# Side chains at the interface of a minibinder and a lytic transglycosylase

The target, a lytic transglycosylase from Enterobacterales or possibly one domain of it: CFIHVIRDKGWVRVSFLDDDLKEFLLYSFKLLDNGTLFLSMAVHREFAKNGERGVGFLNVSSGTTYLFNEDGNTIVREESFEPHVLEESQTVTDISGNYDHFPEFGHYESLIRIER

The starting minibinder, 93 residues long: GKFTEKISKEQAKFERRVLKRLKKDLGDILDFDYEIDESDPNNIKLTLSSDSKEIIKGLRRVLSVGWEYMNTMDDEGFDKFIKEANKELKQLN

Predicted complex (target, then binder):
Amino acid sequence: CFIHVIRDKGWVRVSFLDDDLKEFLLYSFKLLDNGTLFLSMAVHREFAKNGERGVGFLNVSSGTTYLFNEDGNTIVREESFEPHVLEESQTVTDISGNYDHFPEFGHYESLIRIER
Amino acid sequence: GKFTEKISKEQAKFERRVLKRLKKDLGDILDFDYEIDESDPNNIKLTLSSDSKEIIKGLRRVLSVGWEYMNTMDDEGFDKFIKEANKELKQLN
Repeated sequence: CFIHVIRDKGWVRVSFLDDDLKEFLLYSFKLLDNGTLFLSMAVHREFAKNGERGVGFLNVSSGTTYLFNEDGNTIVREESFEPHVLEESQTVTDISGNYDHFPEFGHYESLIRIER
Repeated sequence: GKFTEKISKEQAKFERRVLKRLKKDLGDILDFDYEIDESDPNNIKLTLSSDSKEIIKGLRRVLSVGWEYMNTMDDEGFDKFIKEANKELKQLN
């Protein structure tokens, strides 16, 4: 598993890559007014087994996206591509683990944990 | 074939930007067209057209994956996303 962290003003993105460099998990954090990060979106992807190179856009067979709000309301978006089906639902999740600190260079341990 | 889907205003802005770049970069080698109809602001429609079902499927995947990056994407990130999308879509030629 490889981990790629990109940070910019107002957000941090953490990508988890498999051995074929396909991004199977993506965390998007937004910077809150109080200076902490909130995990606002998580995406888990599955890929068709055909061994294509690159990020694997054409190999994505399905994905689940969690859109988190600070009040606990969560939109769950489930998409598959063969055949193409998209379903959205709402639920309530425990977002207590969605908060983190904006990283200093090289100190990403809490941001890169797969389990949240 | 054709693929038509209702999209939000934010999706329309993003997907038009993506499709404009893909058509510029790949229009000579991949035969496809697109239209985003915003004549009814409450019913914005994307249409993708191609004789190749594989090209339509590929474009649909690129747009869906791109949507997942939309809020964490500056201009440099967008250019990298397009570069990777071009690389993968060229395989459909």

The site spans a set of target strands and neighbouring loops. The strands present nonpolar side chains (Trp11, Leu26, Met41, Val43) among charged ones (Arg13, Arg45, Arg77, Glu79), while one loop presents Phe57 and Leu58. The binder lays helix 2 and the following loop across the strands, and helix 3 against the Phe57 loop.

Every structure and every effect on binding here is computed, not measured. Each step alters the parent sequence, meaning the best design so far, and is compared with it.

## Helix 3 and the contacts along helix 2

Step 1. Binder Gln91, in helix 3, only grazes target Glu52. What does Gln91Asn do?

Prediction: The substitution is harmless but brings no gain, so the parent sequence stays. The shorter amide makes no lasting target contact, and there was probably little to lose.

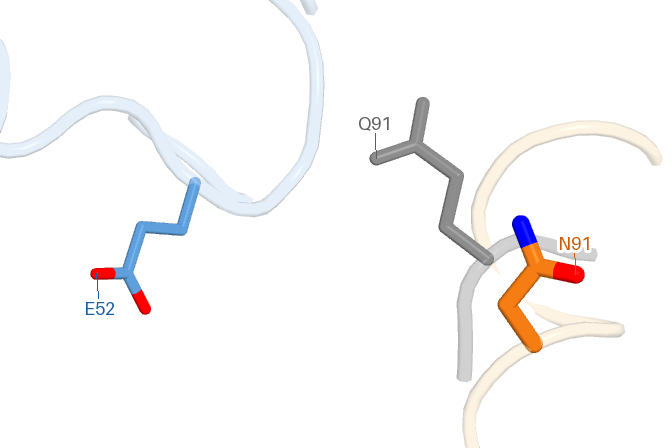
Gln91Asn near target Glu52, with the old side chain gray, the new one orange and target residues blue. In every panel, a dashed line is a polar contact in that particular model; the text counts only contacts that most of the models share.

Step 2. Binder Arg60, in helix 2, forms a salt bridge with target Glu79, rests on His84 and lies near the like charge of Arg77. Binder Gln91 brushes target Glu52. How does Arg60Ile + Gln91Leu fare?

Prediction: The pair is predicted to be very damaging and is dropped. The complex can no longer be placed with confidence. Isoleucine cannot form the salt bridge, a plausible cause, but the two substitutions are not separated.

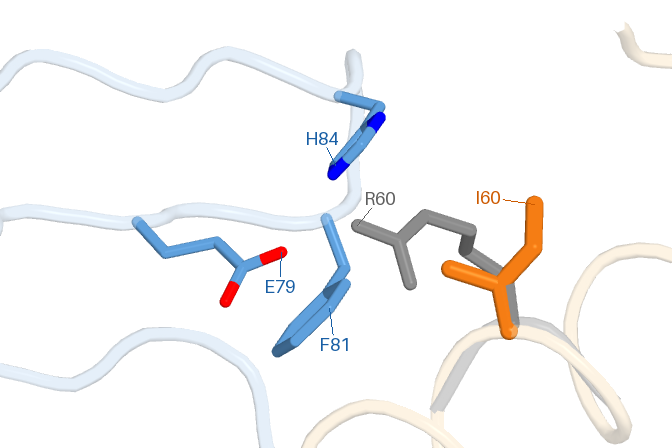
Arg60Ile laid onto the parent's pose, with target Glu79, Phe81 and His84.

Step 3. Binder Glu84, in helix 3, lies against target Phe57. What follows from reversing its charge with Glu84Arg?

Prediction: The reversal is tolerated without benefit and is not kept. Arginine also lies against Phe57, suggesting that the contact uses the side chain's carbons more than its charge.

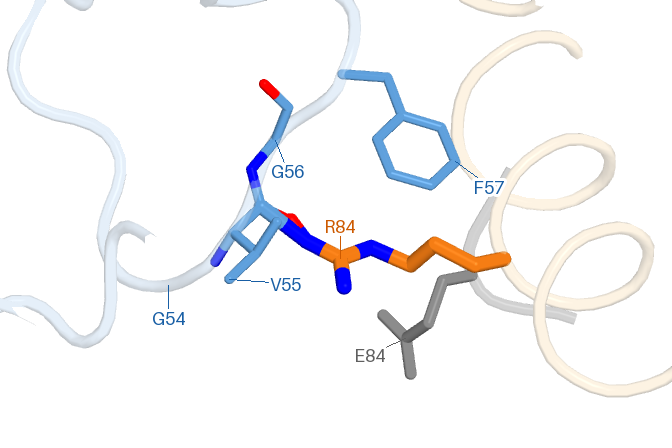
Glu84Arg beside target Val55, Gly56 and Phe57.

## The loop after helix 2 and the target's strands

Step 4. Binder Thr72, in the loop, sits against target Trp11 and Arg13, and hydrogen-bonds to Arg13 through both backbone and side chain. What is the effect of Thr72Tyr?

Prediction: It is expected to hurt badly and is discarded. No reliable binding arrangement emerges. Tyrosine keeps a hydroxyl, but at the far end of a bulky ring, so it probably cannot reproduce threonine's close fit.

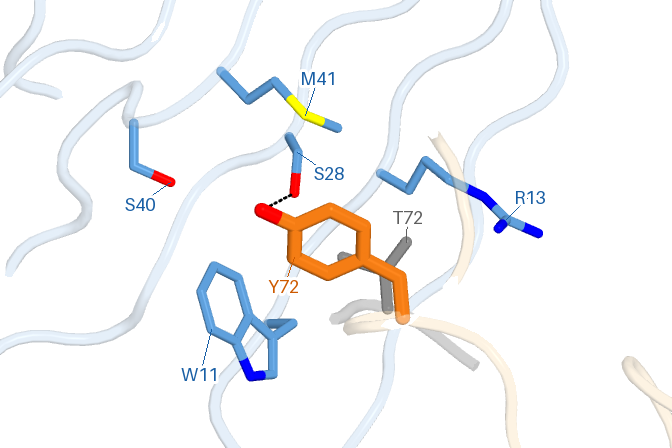
Thr72Tyr with target Trp11, Arg13 and Met41.

Step 5. Binder Tyr69, in helix 2, contacts target Arg13, Glu23 and Leu26, with hydrogen bonds to Glu23 and Arg45. Binder Asn71, in the loop, skims target Trp11. What does Tyr69Arg + Asn71Tyr do?

Prediction: The pair comes out level, and the parent sequence stands. Arg69 forms a salt bridge with target Glu23 and still touches Arg13, but leaves Leu26 and brings positive charge near Arg13 and Arg45. Binder Tyr71 meets target Met41, and binder Trp67 reaches target Thr65. Gains and losses may cancel.

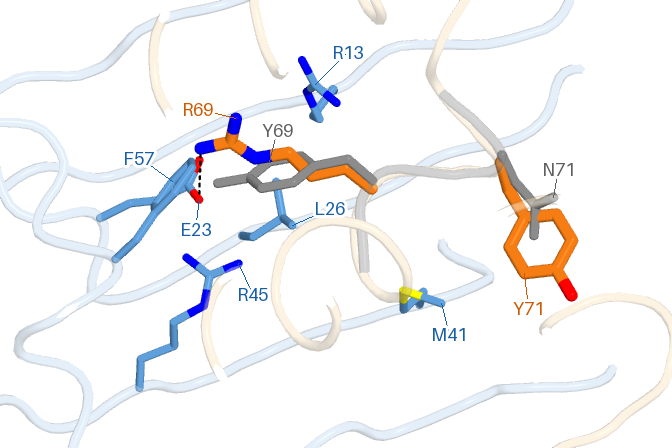
Tyr69Arg + Asn71Tyr among target Arg13, Glu23, Leu26, Met41 and Arg45.

Step 6. Back in helix 3, binder Glu84 rests on target Phe57. How does Glu84Asn compare?

Prediction: It is predicted to be harmless, no more, and is left out. Asparagine preserves the contact. With negative, positive and neutral residues all accepted, charge seems unimportant here.

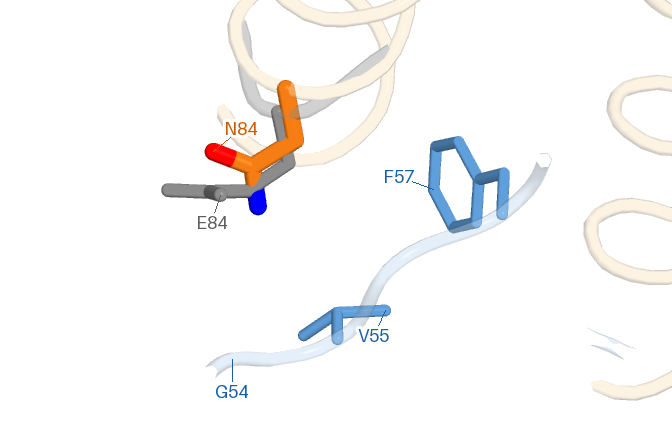
Glu84Asn beside target Gly54, Val55 and Phe57.

Step 7. Binder Thr72 nestles against target Trp11 and hydrogen-bonds to the positively charged Arg13. What happens with Thr72Asp?

Prediction: The variant falls far behind and is set aside, with no trustworthy pose. Aspartate could in principle pair with arginine, but it lacks threonine's methyl and hydroxyl and is costly to shield from water. Fit appears to matter more than opposite charge.

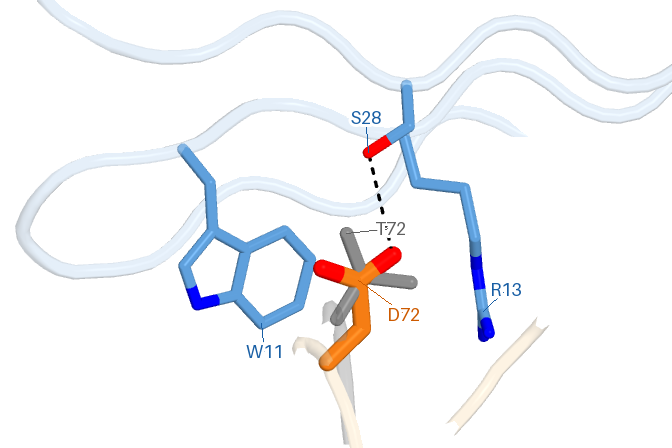
Thr72Asp with target Trp11, Arg13 and Ser28.

Step 8. Binder Glu68, in helix 2, leans on target Val43 and forms a salt bridge with Arg45. What does Glu68Arg do?

Prediction: It is predicted to be very harmful and is not adopted. The binder's placement becomes uncertain. A long, positive side chain would probably crowd this spot and repel target Arg45.

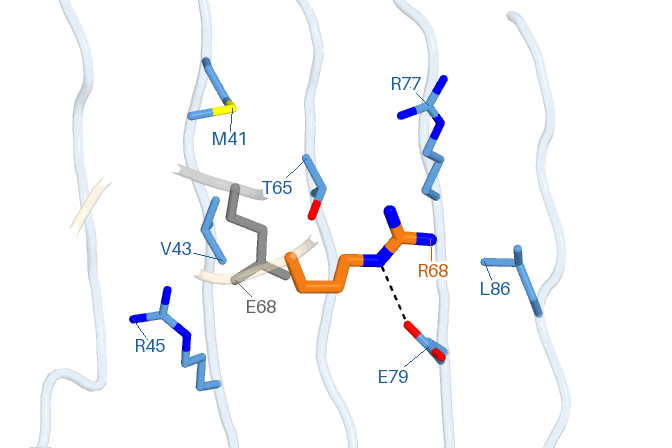
Glu68Arg with target Val43, Arg45, Thr65 and Arg77.

Step 9. Binder Leu89, in helix 3, has only a glancing contact with target Leu58. How does Leu89Pro fare?

Prediction: It is expected to hurt severely, and the parent sequence is retained. No dependable pose is found. So faint a contact hardly explains this. More likely proline, lacking a backbone NH, distorts the helix that faces the target's Phe57 loop.

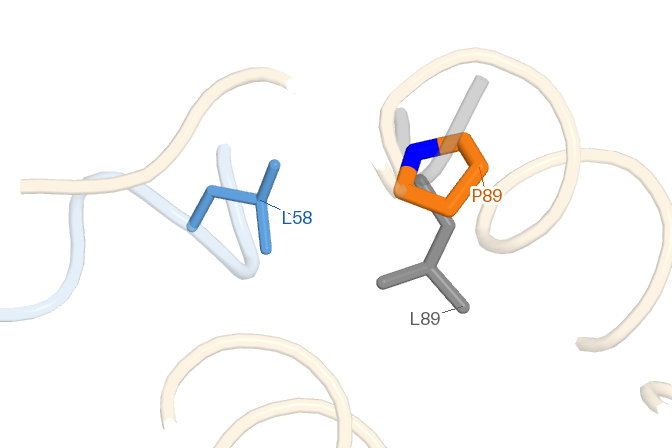
Leu89Pro laid onto the parent's pose, near target Leu58.

Step 10. Binder Tyr69 lies among target Arg13, Glu23 and Leu26, and hydrogen-bonds to Glu23 and Arg45. What is the effect of Tyr69Lys?

Prediction: It is predicted to be advantageous, and the variant becomes the parent sequence. Lysine forms a salt bridge with target Glu23 and stays against Arg13 and Leu26, despite the like charges of Arg13 and Arg45. Binder Val65 now touches target Arg45, and binder Trp67 reaches target Met41 and Thr65, while binder Arg61 loses its hydrogen bond to target Leu58. Combining the salt bridge with the Leu26 contact may explain the gain. Arginine lacked that contact in step 5, although it came with a second substitution.

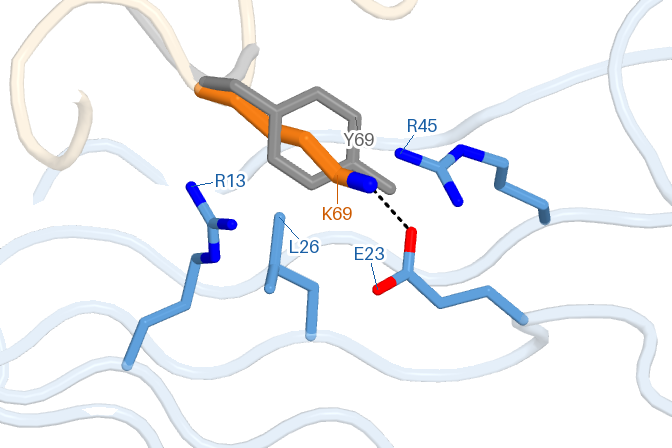
Tyr69Lys among target Arg13, Glu23, Leu26 and Arg45.

Step 11. In helix 2, binder Arg61 contacts target Phe57, Leu58 and Phe81, hydrogen-bonds to the Val60 backbone and forms a salt bridge with Glu82. Binder Trp67 covers target Met41, Thr65, Leu67 and Arg77. What does Arg61Glu + Trp67Phe do?

Prediction: The pair comes out far behind and is dropped. Glu61 keeps only its contacts with target Leu58 and Phe81, Phe67 touches only Arg77, and several neighbouring contacts disappear. Either the reversed charge near target Glu82 or the smaller ring could be responsible, or both.

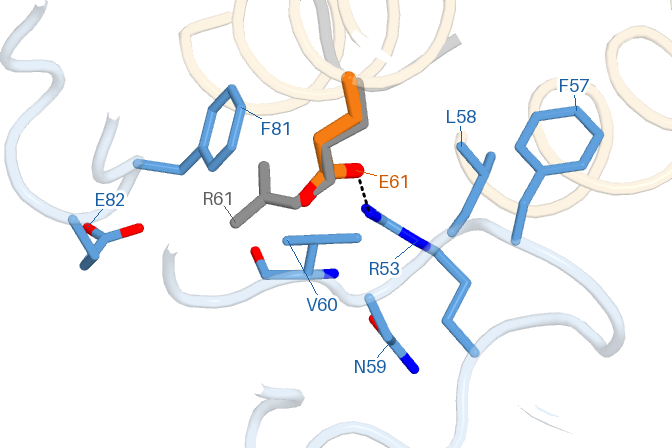
Arg61Glu with target Phe57, Leu58, Val60, Phe81 and Glu82.

Step 12. Binder Asn71 grazes target Trp11, while binder Thr72 fits against Trp11 and bonds to Arg13. How does Asn71Met + Thr72Tyr compare?

Prediction: It is predicted to be highly damaging and is discarded. Again the complex has no convincing pose. Thr72Tyr did this alone in step 4, so it is the likely cause, and methionine offers no rescue.

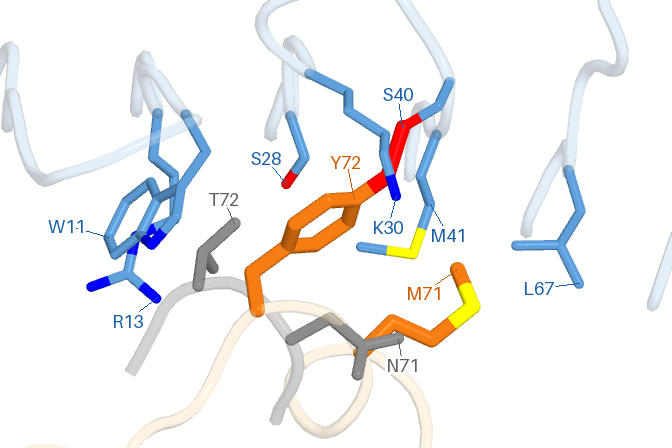
Asn71Met + Thr72Tyr with target Trp11, Arg13 and Met41.

Step 13. Binder Thr72 uses both side chain and backbone to engage target Arg13, beside Trp11. What follows from Thr72Gly?

Prediction: It is expected to hurt, though less than tyrosine or aspartate did, and is not kept. Glycine only skims target Asp8, Trp11 and Arg13. Binder Asn71 takes up a Trp11 contact and a backbone hydrogen bond to Arg13, while binder Lys69 loses touch with Arg13. The loop seems able to adjust to a gap without fully replacing threonine.

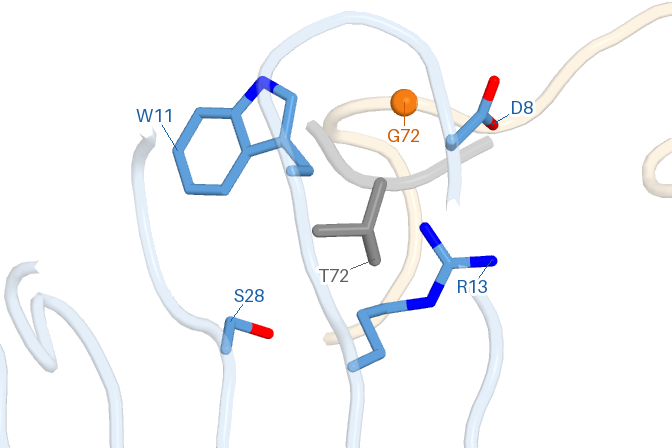
Thr72Gly with target Asp8, Trp11 and Arg13.

## The Phe57 loop, the Arg45 patch and the rim

Step 14. Binder Glu88, in helix 3, lies along target Gly56, Phe57 and Leu58 and hydrogen-bonds to their backbone. What does Glu88Asn do?

Prediction: It is tolerated with no advantage, so Glu88 stays. Asparagine still touches Phe57 and Leu58 and bonds to the Phe57 backbone, and binder Arg61 regains its bond to target Leu58. A neutral hydrogen-bonding group appears sufficient.

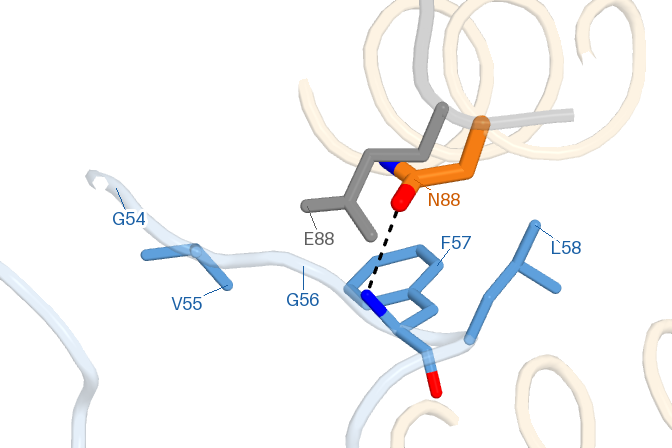
Glu88Asn along target Gly56, Phe57 and Leu58.

Step 15. Binder Met73, in the loop, brushes target Trp11, and binder Gln91 now brushes target Arg53 and Gly54. How does Met73Arg + Gln91Val fare?

Prediction: The pair is predicted to be strongly harmful and is set aside. Arg73 only grazes target Asp8 and Arg13, and Val91 grazes Leu58. Binder Glu68 gains a hydrogen bond to target Thr65, but binder Ser64, Val65 and Trp67 lose contact with target Phe81, Arg45 and Met41, respectively. Helix 2 may have shifted, though the faint contacts of the substituted residues do not explain why.

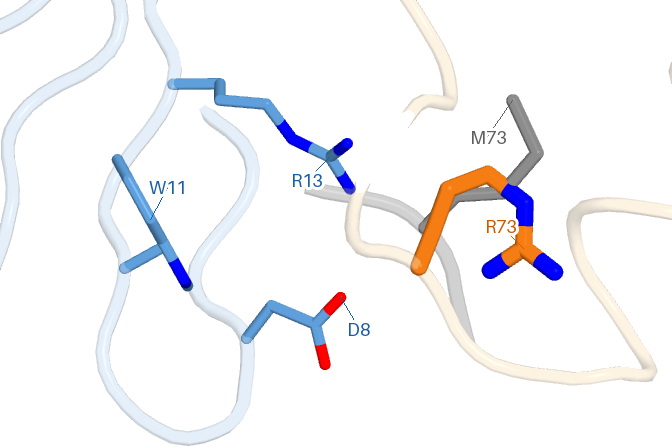
Met73Arg near target Asp8, Trp11 and Arg13.

Step 16. Binder Glu68 touches target Val43 and pairs with the charge of Arg45. What is the effect of Glu68Thr?

Prediction: The variant comes out far ahead and becomes the parent sequence. Threonine keeps the Val43 contact and replaces the salt bridge with a hydrogen bond to Arg45. A compact, neutral side chain may suit this partly nonpolar spot better than either glutamate or arginine, satisfying Arg45 without burying a charge.

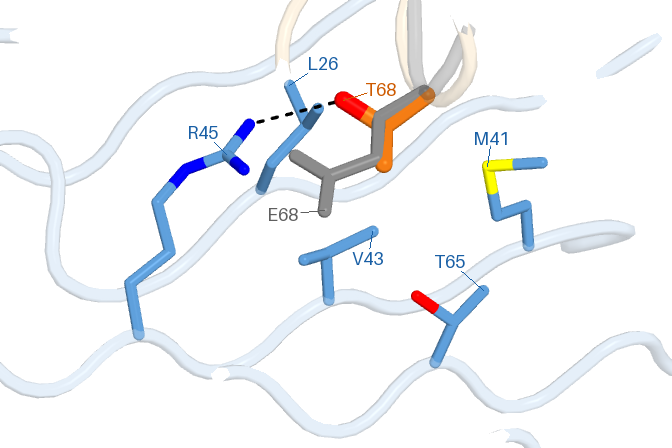
Glu68Thr with target Met41, Val43, Arg45 and Thr65.

Step 17. Binder Lys53, in helix 2, makes no lasting contact with the target. What does Lys53Leu do?

Prediction: It is predicted to be harmless but no better, and is left out. Leucine is also out of contact, which likely explains the indifference.

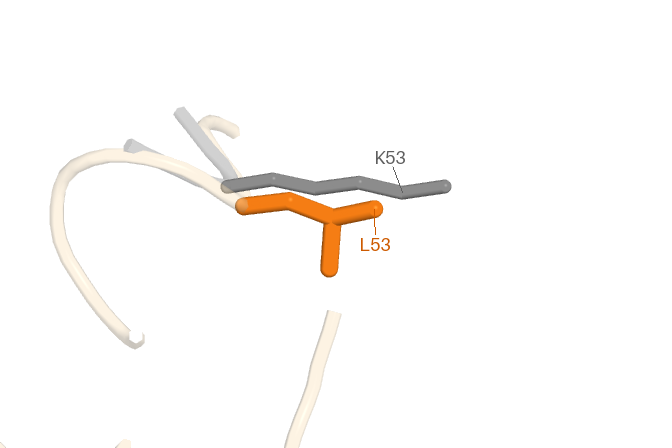
Lys53Leu, with no target residue close enough to draw.

Step 18. Binder Phe3, in strand 1, rests on target His84, while binder Gln91 now has no stable partner. How does Phe3Val + Gln91Lys compare?

Prediction: The pair is predicted to be helpful, and both substitutions enter the parent sequence. Val3 gives up the His84 contact, and Lys91 forms a salt bridge with target Glu52. Binder Glu88 gains target Val55 but loses some contact with Gly56 and Leu58, and binder Arg61 leaves target Phe57. The new salt bridge is a plausible source of the gain, but neither substitution is tested alone.

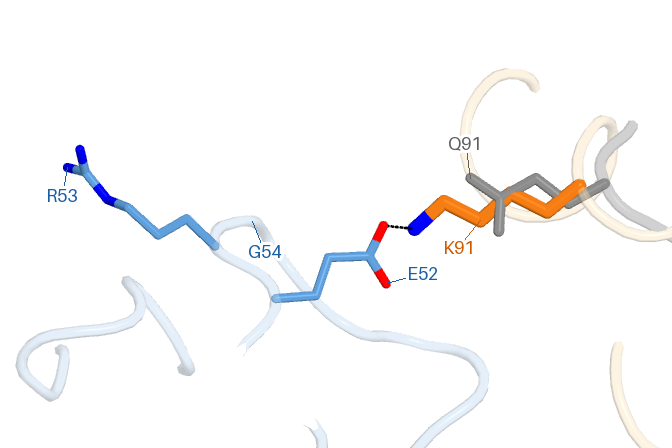
Gln91Lys with target Glu52, Arg53 and Gly54.

Step 19. Binder Leu92, in helix 3, sits against target Leu58. What happens with Leu92Gln?

Prediction: It comes out behind and is not adopted. Glutamine still reaches Leu58, but a polar amide is probably a poorer partner for that nonpolar side chain. Binder Glu88 also shifts, touching target Leu58 while losing Val55 and its hydrogen bond to the Leu58 backbone.

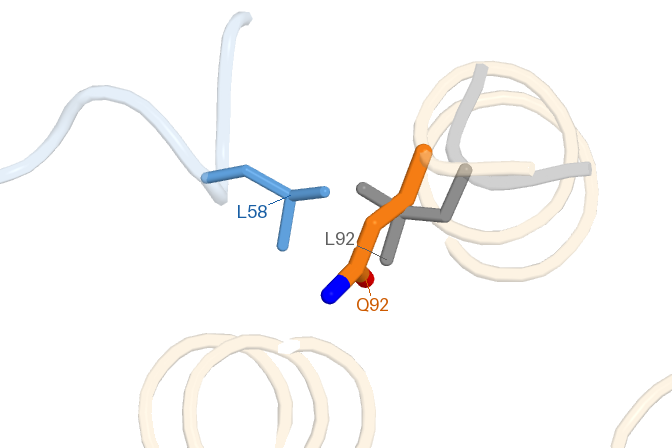
Leu92Gln beside target Leu58.

## The whole interface

The best design carries Phe3Val + Glu68Thr + Tyr69Lys + Gln91Lys. It comes out far ahead of the starting design in the prediction, with a confidently modelled interface.

Its sequence: GKVTEKISKEQAKFERRVLKRLKKDLGDILDFDYEIDESDPNNIKLTLSSDSKEIIKGLRRVLSVGWTKMNTMDDEGFDKFIKEANKELKKLN

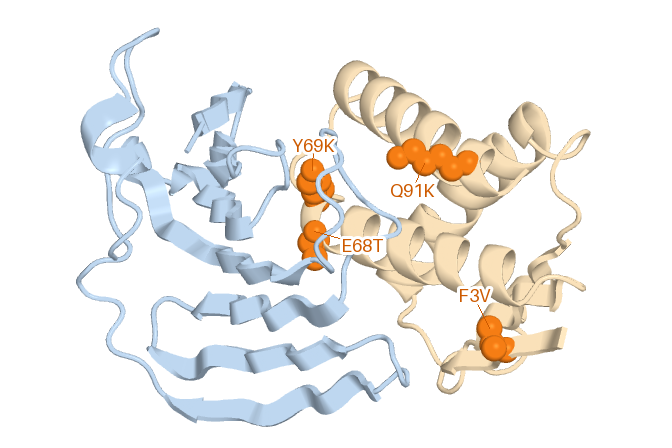
The final complex, with the target pale blue, the binder pale orange and side chains that differ from the start as orange spheres.

On the target's strands, the predictions favor compact hydroxyl-bearing side chains: binder Thr68 against target Val43 and Arg45, and binder Thr72 against Trp11 and Arg13. They also favor lysine at binder position 69, reaching target Glu23 while touching Leu26. Binder Arg60, Arg61 and Trp67 look worth preserving, although each is replaced only as part of a pair.

Around the target's Phe57 and Leu58, the modelled interface uses nonpolar binder residues: Val62, Val65, Phe81, Ala85 and Leu92. Binder position 88 accepts glutamate or asparagine for hydrogen bonds to the target's backbone, and lysine at 91 may add to predicted binding through target Glu52. Binder positions 53 and 84 accept the changes tried.

The predictions argue against arginine at binder position 68, tyrosine, aspartate or glycine at 72, proline at 89 within helix 3, and polar glutamine in place of Leu92.